The target was the ribosomal subunit interface protein from Chlorobium phaeobacteroides.

Target sequence: MIANRNNELNQYAEAIIRDLLDRFSERITRVEIHLSDENSDNKSGIDDKRCLIEVRLVSHQPIVSTHQAATIEQAIDGAAKIMVHTLDSTISRLDKYD

Starting minibinder: KALLIYLAVIFIKNGKISYVFVFFPPDDYDEAKEEFEEALEELENIEGDEEQLEEIKEIYEEFLEEFRERLEERRKRRQ

Predicted starting complex, target first:
């Protein structure tokens, strides 16, 4: 049987987590990934997929990224890129003053 | 208002994944509530961090309330 949407979404989540841990493992305590459909009945079809990523850190406020796009893949990729950029800046600052 | 279609919560301890919670909410509130409660029962049977369990329960409650609200909005639009 061919892979279903649930298996595909888990694979995207795994890739995000692996990338974050490869870069920031010592500071991260929790990652949340939310995917949503702005127009679930699919009548508009314009940038109606949203990905939100929340990362909780040791000794810092949570960081949140969001991205809205036409496909789930684009929404996930956008939110993940924003998160990596924000974490890179935030954690570099924390390491400097800790 | 967006309809949630996937939720993953990954807990990390000592730089390694400690627990992974994944939820694919069905399009029916009672069904979604039931599936989430079953997942929580499975988690409680694992000798895990009590703090992690409490955090998952809080996420569940927030998610379920948002889900109920969006299903109500969908019902009103279908009138």
């Amino acid at each position: 049987m061919i892979a279903n949407r649930n298996n595909e979404l888990n694979q995207y989540a795994e890739a995000i987590i692996r990338d974050l841990l490869d870069r920031f493992s010592e500071r991260i305590t929790r990652v949340e990934i939310h995917l949503s459909d702005e127009n679930s009945d699919n009548k508009s079809g314009i940038d109606d997929k949203r990905c939100l990523i929340e990362v909780r850190l040791v000794s810092h406020q949570p960081i949140v990224s969001t991205h809205q796009a036409a496909t789930i893949e684009q929404a996930i990729d956008g939110a993940a890129k924003i998160m990596v950029h924000t974490l890179d800046s935030t954690i570099s600052r924390l390491d400097k003053y800790d | 208002k967006a309809l949630l279609i996937y939720l993953a919560v990954i807990f990390i301890k000592n730089g390694k994944i400690s627990y992974v919670f994944v939820f694919f909410p069905p399009d029916d509130y009672d069904e979604a509530k039931e599936e989430f409660e079953e997942a929580l029962e499975e988690l409680e049977n694992i000798e895990g961090d009590e703090e992690q369990l409490e955090e998952i329960k809080e996420i569940y409650e927030e998610f379920l309330e948002e889900f109920r609200e969006r299903l109500e909005e969908r019902r009103k639009r279908r009138q």

Every structure and binding outcome here was computed, so each is a prediction rather than a measurement.

The first mutant changed binder Tyr6 to His, which was predicted to hurt binding. On the binder's first strand, the tyrosine had rested against target Leu9, Ala13 and Leu35 and hydrogen-bonded to Asn10. The histidine mutant could not be placed reliably, so it was only an inference that a smaller, more polar ring suited this largely nonpolar patch less well.

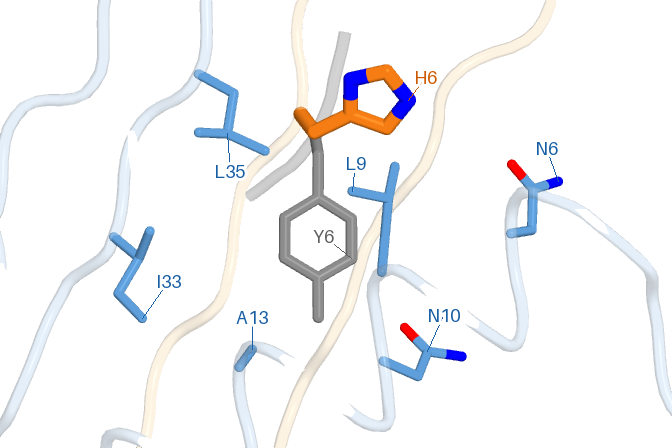
Binder Tyr6 to His, with the old side chain gray, the new one orange and target residues, including Leu9, Asn10 and Leu35, blue. These views use one predicted model apiece and draw its polar contacts as dashes; some don't hold up in repeat predictions, and the text doesn't count them.

With binder Leu4 swapped to Gln, predicted binding was weaker than for the working design, still the starting sequence. This first-strand residue traded packing against target His34 for a backbone hydrogen bond with Asp37. The binder shifted, bringing its Val22 against target Asn10 but breaking backbone bonds from its Leu3 and Ile5 to target Asp37 and Leu35. The disturbed strand pairing may have outweighed the gains.

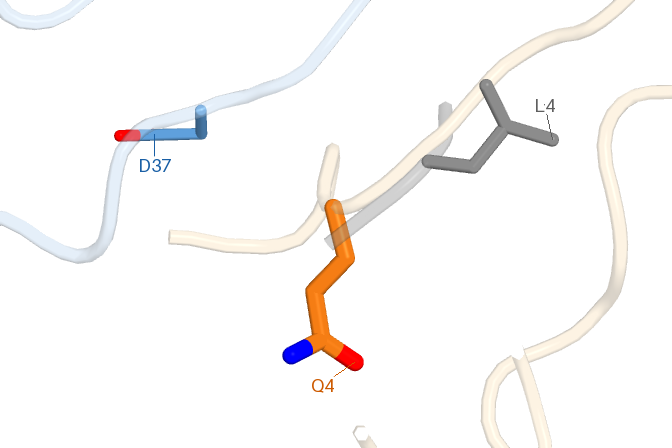
Binder Leu4 to Gln beside target Asp37, with the old binder laid onto the new pose.

For the binder's Tyr6 to Met mutant, computed affinity held about steady. Methionine kept target Leu9 and Leu35 and reached Ile33, but gave up Ala13 and the hydrogen bond to Asn10. New salt bridges from binder Arg70 and Arg78 to target Glu38 and Asp41 may have compensated. The swap was not kept.

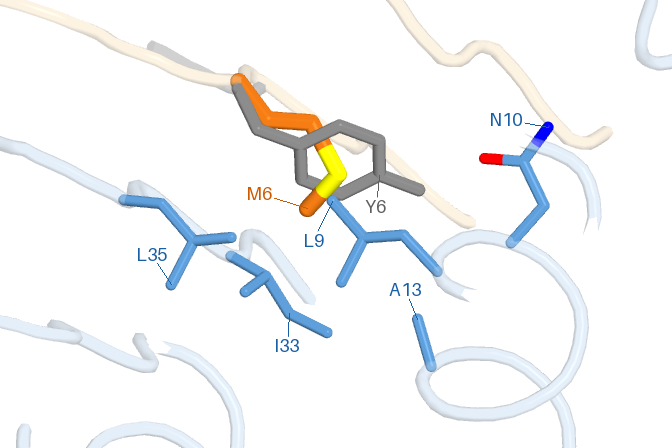
Binder Tyr6 to Met among target Leu9, Asn10, Ala13, Ile33 and Leu35.

The binder bearing Leu4 to Ile, Phe24 to Gln and Arg74 to Lys was expected to stick about as well as the working design. Ile4 lost the packing on target His34, and loop residue Gln24 only grazed target Asn6 and Leu9, where phenylalanine had made firm contact. Position 74 stayed at the fringe. The lost contacts seemed dispensable, but the working design stood.

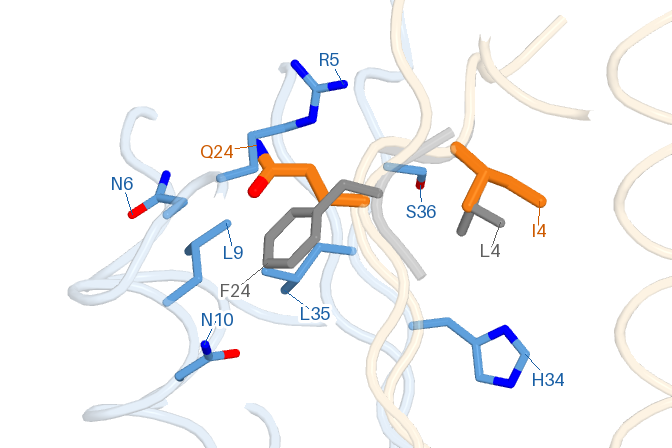
Binder Phe24 to Gln and Leu4 to Ile, with target Asn6, Leu9, His34 and Leu35.

Carrying Phe24 to Tyr, the binder was essentially unchanged in modelled binding. The ring still lay against target Asn6 and Leu9, though no longer Asn10, and the added hydroxyl found no hydrogen-bond partner on the target. Phenylalanine stayed.

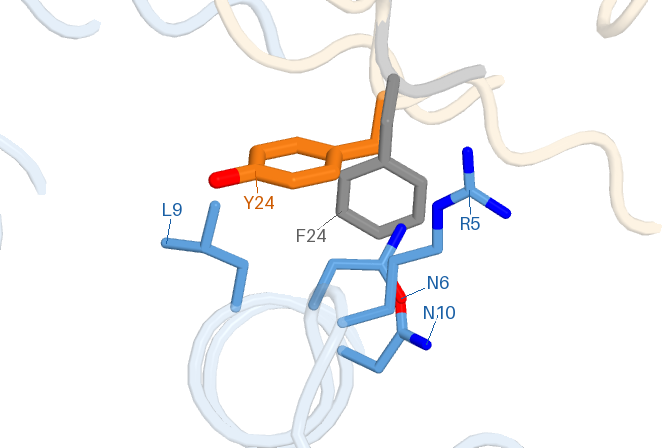
Binder Phe24 to Tyr near target Asn6, Leu9 and Asn10.

The next mutant changed binder Ile5 to Ala, which was predicted to help binding greatly. Isoleucine had packed against target Leu35 and Ser36 and made a backbone bond to Leu35, whereas alanine hardly reached Leu35. Meanwhile, binder Leu4 left target His34 for Ser36 and Ile72 and gained a hydrogen bond to Asp37. Removing a bulky, branched side chain may have let this end of the strand settle more favorably. This became the working design.

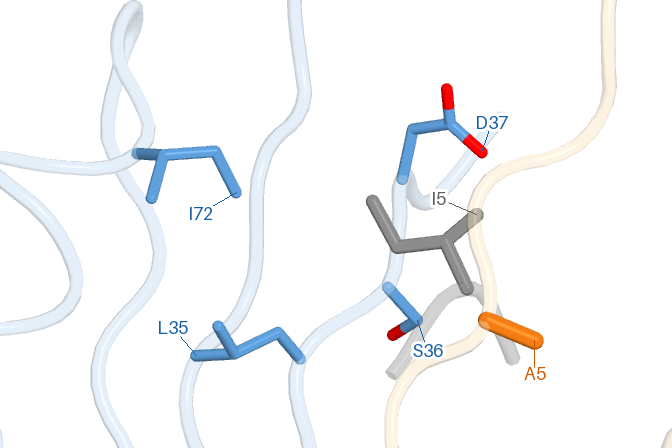
Binder Ile5 to Ala with target Leu35, Ser36, Asp37 and Ile72.

With binder swaps Leu4 to Phe, Ile10 to Tyr and Phe63 to Ser in place, predicted binding was weaker than for the working design. Phe4 gained target Leu9 and Leu35 but lost Ile72, and Tyr10 added target Ala13. In the binder's second helix, Ser63 gave up a faint contact with target His34, while binder Ile12 lost target Arg30. No single swap could be blamed.

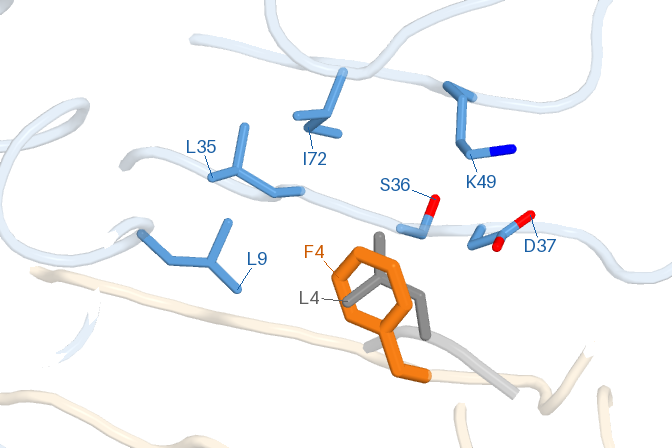
Binder Leu4 to Phe among target Leu9, Leu35, Ser36, Asp37 and Ile72.

For the mutant combining binder Phe11 to Trp, Gly15 to Arg and Arg77 to Gln, computed affinity declined sharply. Trp11 still leaned on target Arg30, Arg15 reached target Ser25 and Glu26, and Gln77 hydrogen-bonded to target Asp41. Binder Leu4 lost its bond to target Asp37, but the contacts did not explain so large a drop. The binder's loop may have needed glycine's flexibility.

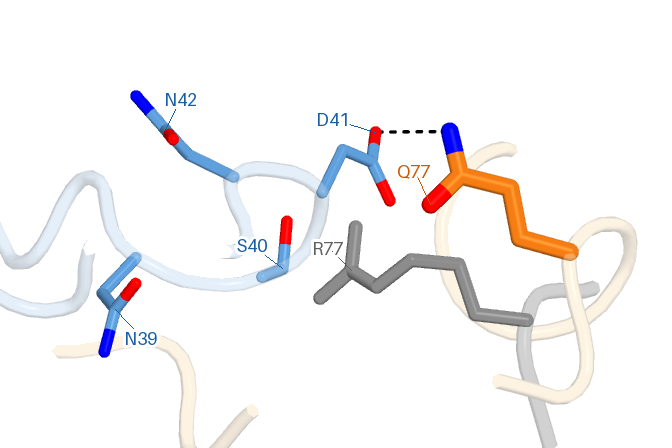
Binder Arg77 to Gln near target Asn39, Ser40 and Asp41.

The binder bearing Lys1 to Ser, Ala2 to Ser and Leu3 to Tyr was expected to stick better than the working design. These terminal residues made little contact before or after, with Tyr3 just brushing target Ser36, Asp37 and Glu38. Binder Ile59 gained packing on target Arg30, while binder Leu4 left target Ile72 and the hydrogen bonding around target Asp37 changed. The contacts offered no clear cause, and all three swaps were carried forward with Ala5.

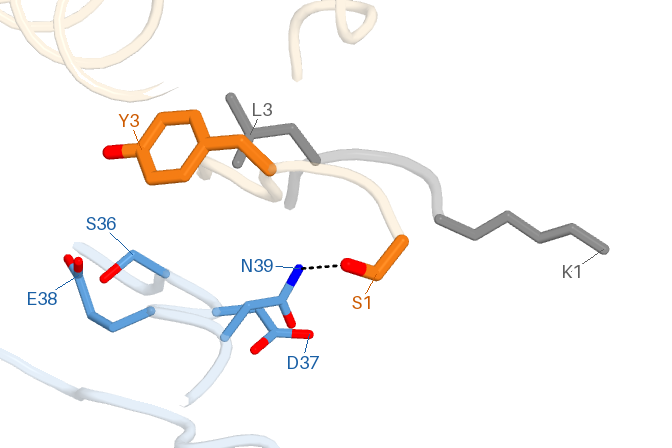
Binder Leu3 to Tyr and Lys1 to Ser beside target Ser36, Asp37, Glu38 and Asn39.

Carrying Leu7 to Thr, Val22 to Glu and Ile59 to Ala, the binder was severely impaired in modelled binding relative to the new working design. Thr7 added a hydrogen bond to target His34, and Glu22, on the second strand, bonded to target Asn10 and Ala3. In the second helix, Ala59 lost isoleucine's packing against target Arg30 and Glu32. The new polar bonds apparently did not repay the loss of nonpolar bulk.

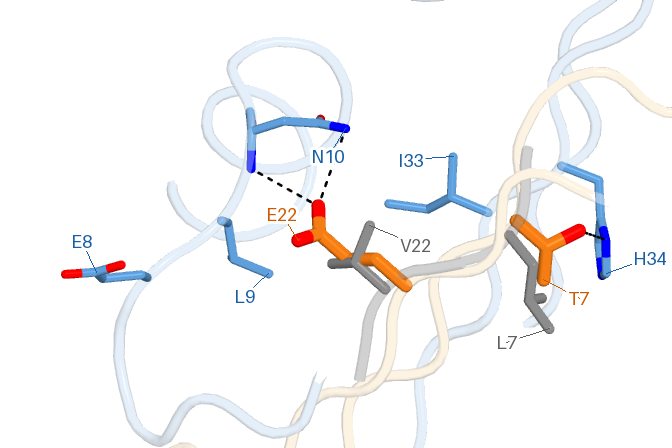
Binder Val22 to Glu and Leu7 to Thr, with target Asn10 and His34.

Another mutant combined binder Tyr6 to Thr, Glu55 to Asp and Arg70 to Trp, which was predicted to hurt binding badly. No dependable model of the complex emerged. In the working design, Tyr6 covered the patch around target Leu9, Glu55 formed salt bridges with target Arg30 and Arg56, and Arg70 paired with target Glu38. Shortening the first two and removing the charge of the third could each have contributed.

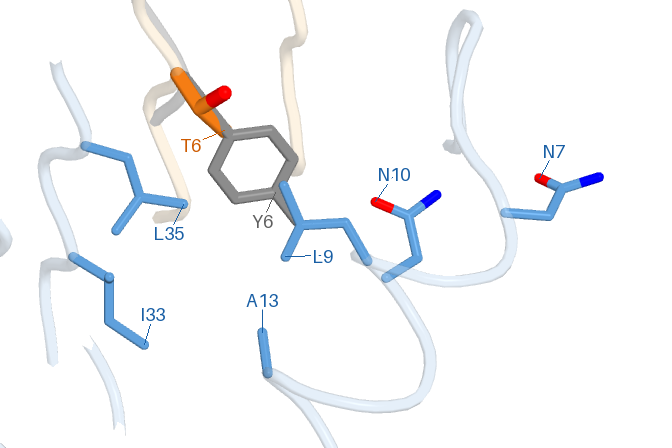
Binder Tyr6 to Thr with target Leu9, Asn10, Ala13 and Leu35.

With binder Ile10 alone swapped to Tyr, predicted binding was weaker than for the working design. Tyrosine preserved the packing on target Ile17 and the backbone bond to Val31. However, binder Ile12 lost target Arg30, as it had in the earlier mutant containing Tyr10. The larger ring may have nudged the neighboring stretch of strand out of place.

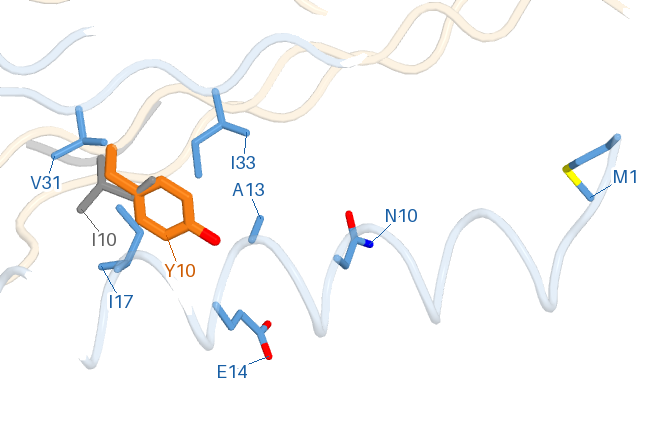
Binder Ile10 to Tyr near target Ala13, Ile17 and Val31.

For the mutant with binder Ala5 to Lys, Ile17 to Gly and Arg70 to Leu, computed affinity fell steeply. Its placement was uncertain, leaving only the old contacts as clues. Lysine restored bulk where trimming had helped, glycine removed the second-strand side chain that met target Leu21, and leucine could not form a salt bridge with target Glu38. Their effects could not be separated.

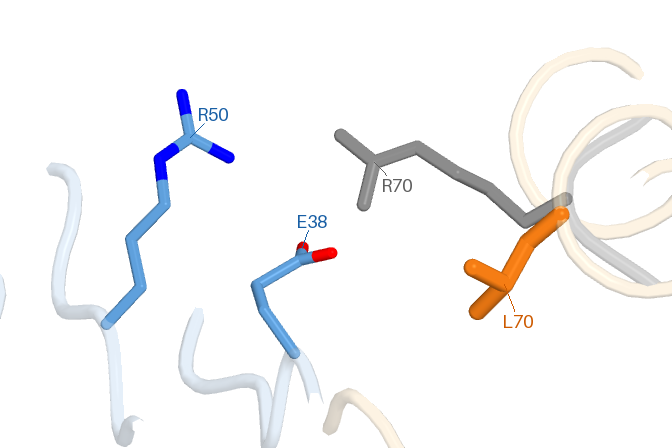
Binder Arg70 to Leu near target Glu38 and Arg50, with the mutant laid onto the earlier design's pose.

The binder bearing Tyr6 to Met, now on the updated sequence, was expected to stick far worse than the working design. Methionine held target Leu9 and Leu35 but lost Ala13 and Asn10. The same swap had been neutral in the starting design, where it came with an Ile33 contact and new salt bridges. Neither gain appeared here, suggesting that tolerance for methionine depended on the rest of the binder.

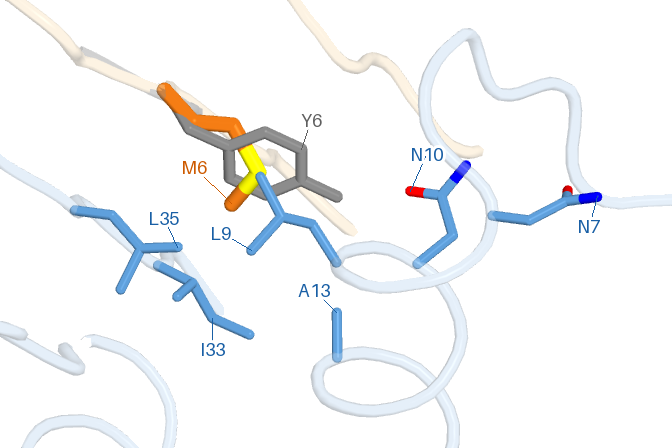
Binder Tyr6 to Met beside target Leu9, Asn10, Ala13 and Leu35.

Carrying Val9 to Ile, the binder was impaired in modelled binding. Midway along the first strand, valine had fitted against both target Arg30 and Glu32, while isoleucine kept only Arg30. Such charged side chains have nonpolar stems that can accept packing, but the space here may have been too tight for an extra carbon.

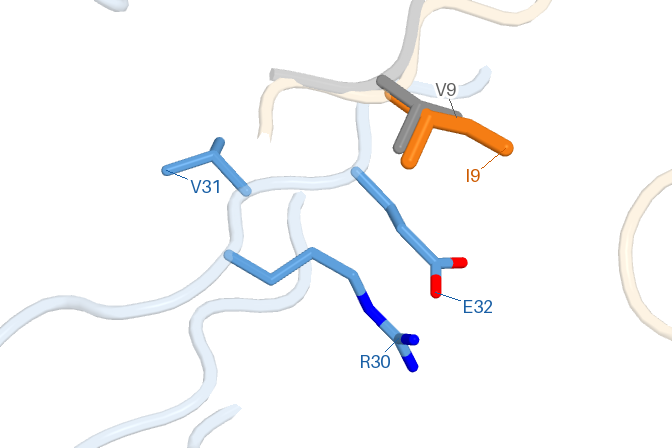
Binder Val9 to Ile with target Arg30, Val31 and Glu32.

Binder Leu7 to Thr was then tried alone and was predicted to hurt binding greatly. Threonine still touched target His34 and added a hydrogen bond to it. Leucine's larger nonpolar surface probably covered the histidine ring better, or better supported the binder's own fold. This swap could have been enough to explain the drop in the earlier mutant containing Thr7.

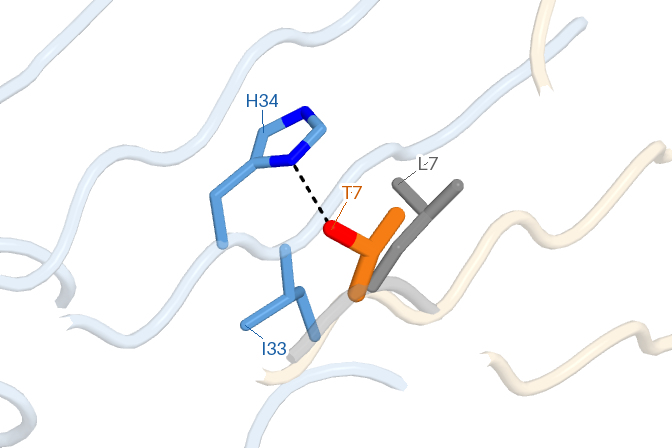
Binder Leu7 to Thr beside target Ile33 and His34.

With binder Tyr6 swapped to Trp, predicted binding was weaker than for the working design. Tryptophan retained target Leu9, Ala13, Leu35 and the hydrogen bond to Asn10, and added Ile33. The binder's second strand gained backbone bonds to target Ile2, while binder Phe24 lost target Leu9. The hydrogen bond alone was thus not sufficient, and tyrosine's size and shape probably mattered too.

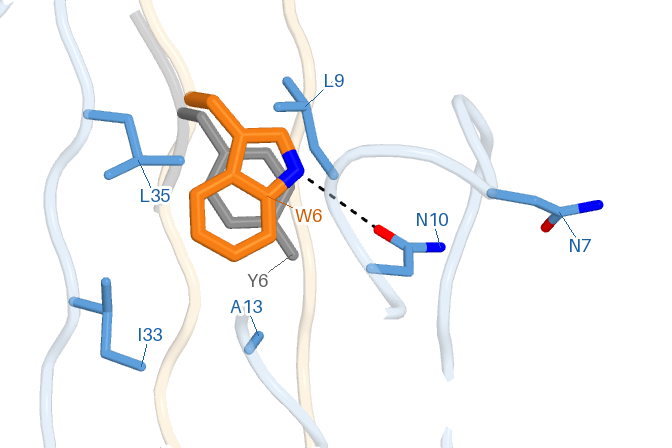
Binder Tyr6 to Trp among target Leu9, Asn10, Ala13, Ile33 and Leu35.

For the mutant with binder Ile12 to Phe, Val20 to Ile and Phe63 to Ser, computed affinity declined sharply. The complex could not be modelled with confidence. Ile12 had nestled among target Leu21, Ile28, Thr29 and Arg30, whereas Val20 and Phe63 had only skimmed the target. Phenylalanine may have overfilled that pocket, though losing Phe63 could also have loosened the binder's fold.

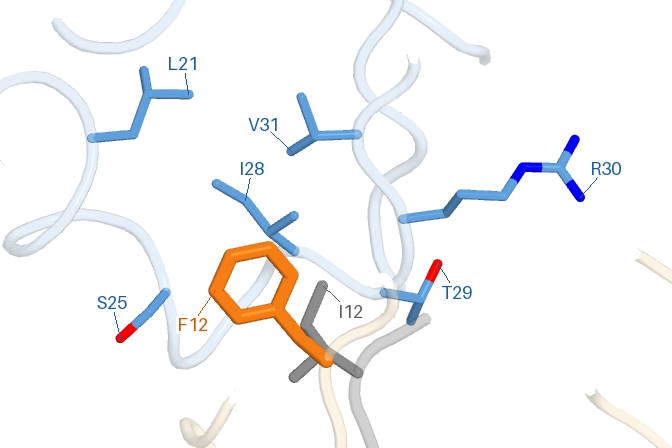
Binder Ile12 to Phe with target Leu21, Ile28, Thr29 and Arg30.

The binder bearing only Ile12 to Asn was expected to stick far worse than the working design. Again there was no trustworthy bound structure, but here the loss belonged to one position. Asparagine is close to isoleucine in size, so the likely problem was a polar amide facing the greasy side chains of target Leu21 and Ile28.

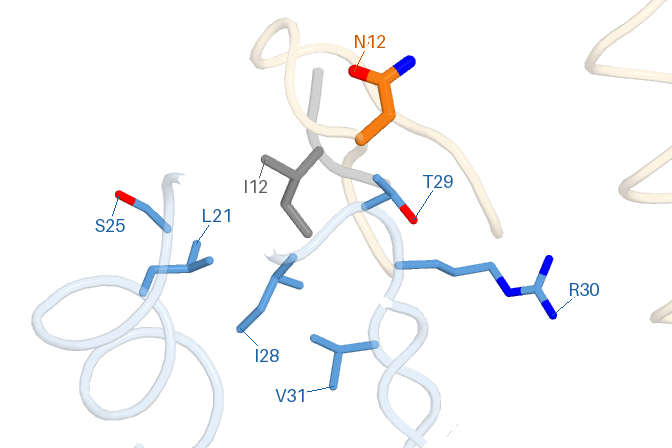
Binder Ile12 to Asn near target Leu21, Ile28, Thr29 and Arg30, with the mutant laid onto the earlier design's pose.

The best design overall combined Ile5 to Ala with Lys1 to Ser, Ala2 to Ser and Leu3 to Tyr, and was predicted to bind far better than the start.

Final sequence: SSYLAYLAVIFIKNGKISYVFVFFPPDDYDEAKEEFEEALEELENIEGDEEQLEEIKEIYEEFLEEFRERLEERRKRRQ

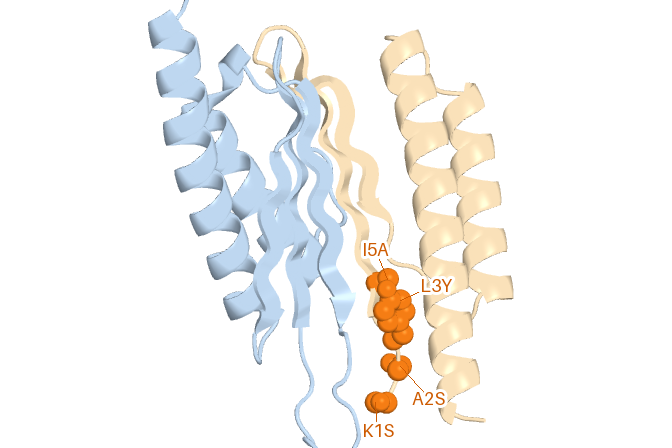
The final complex, with the target pale blue, the binder pale orange and the side chains that differ from the start shown as orange spheres.

The predictions favored a binder strand paired edge to edge with the target, with backbone bonds from binder Leu4, Tyr6, Ala8, Ile10 and Ile12 to target Asp37, Leu35, Ile33, Val31 and Thr29, respectively. Along that strand, they favored a small residue at position 5 and tyrosine at 6, which covered target Leu9, Ala13 and Leu35 while bonding to Asn10. They also preferred closely sized aliphatic side chains: Leu7 against target His34, Val9 against target Arg30 and Glu32, Ile10 against target Ile17, and Ile12 against target Leu21 and Ile28.

Support came from binder Ile17 and Ile59 packing on the target, and from the salt bridges of binder Glu55 with target Arg30 and Arg56 and of binder Arg70 with target Glu38, though none was tested alone. Binder position 24 tolerated change in the starting design. The predictions argued against polar replacements at binder positions 4, 7 and 12, and against larger side chains at 6, 9 and 10, even when a swap brought new contacts.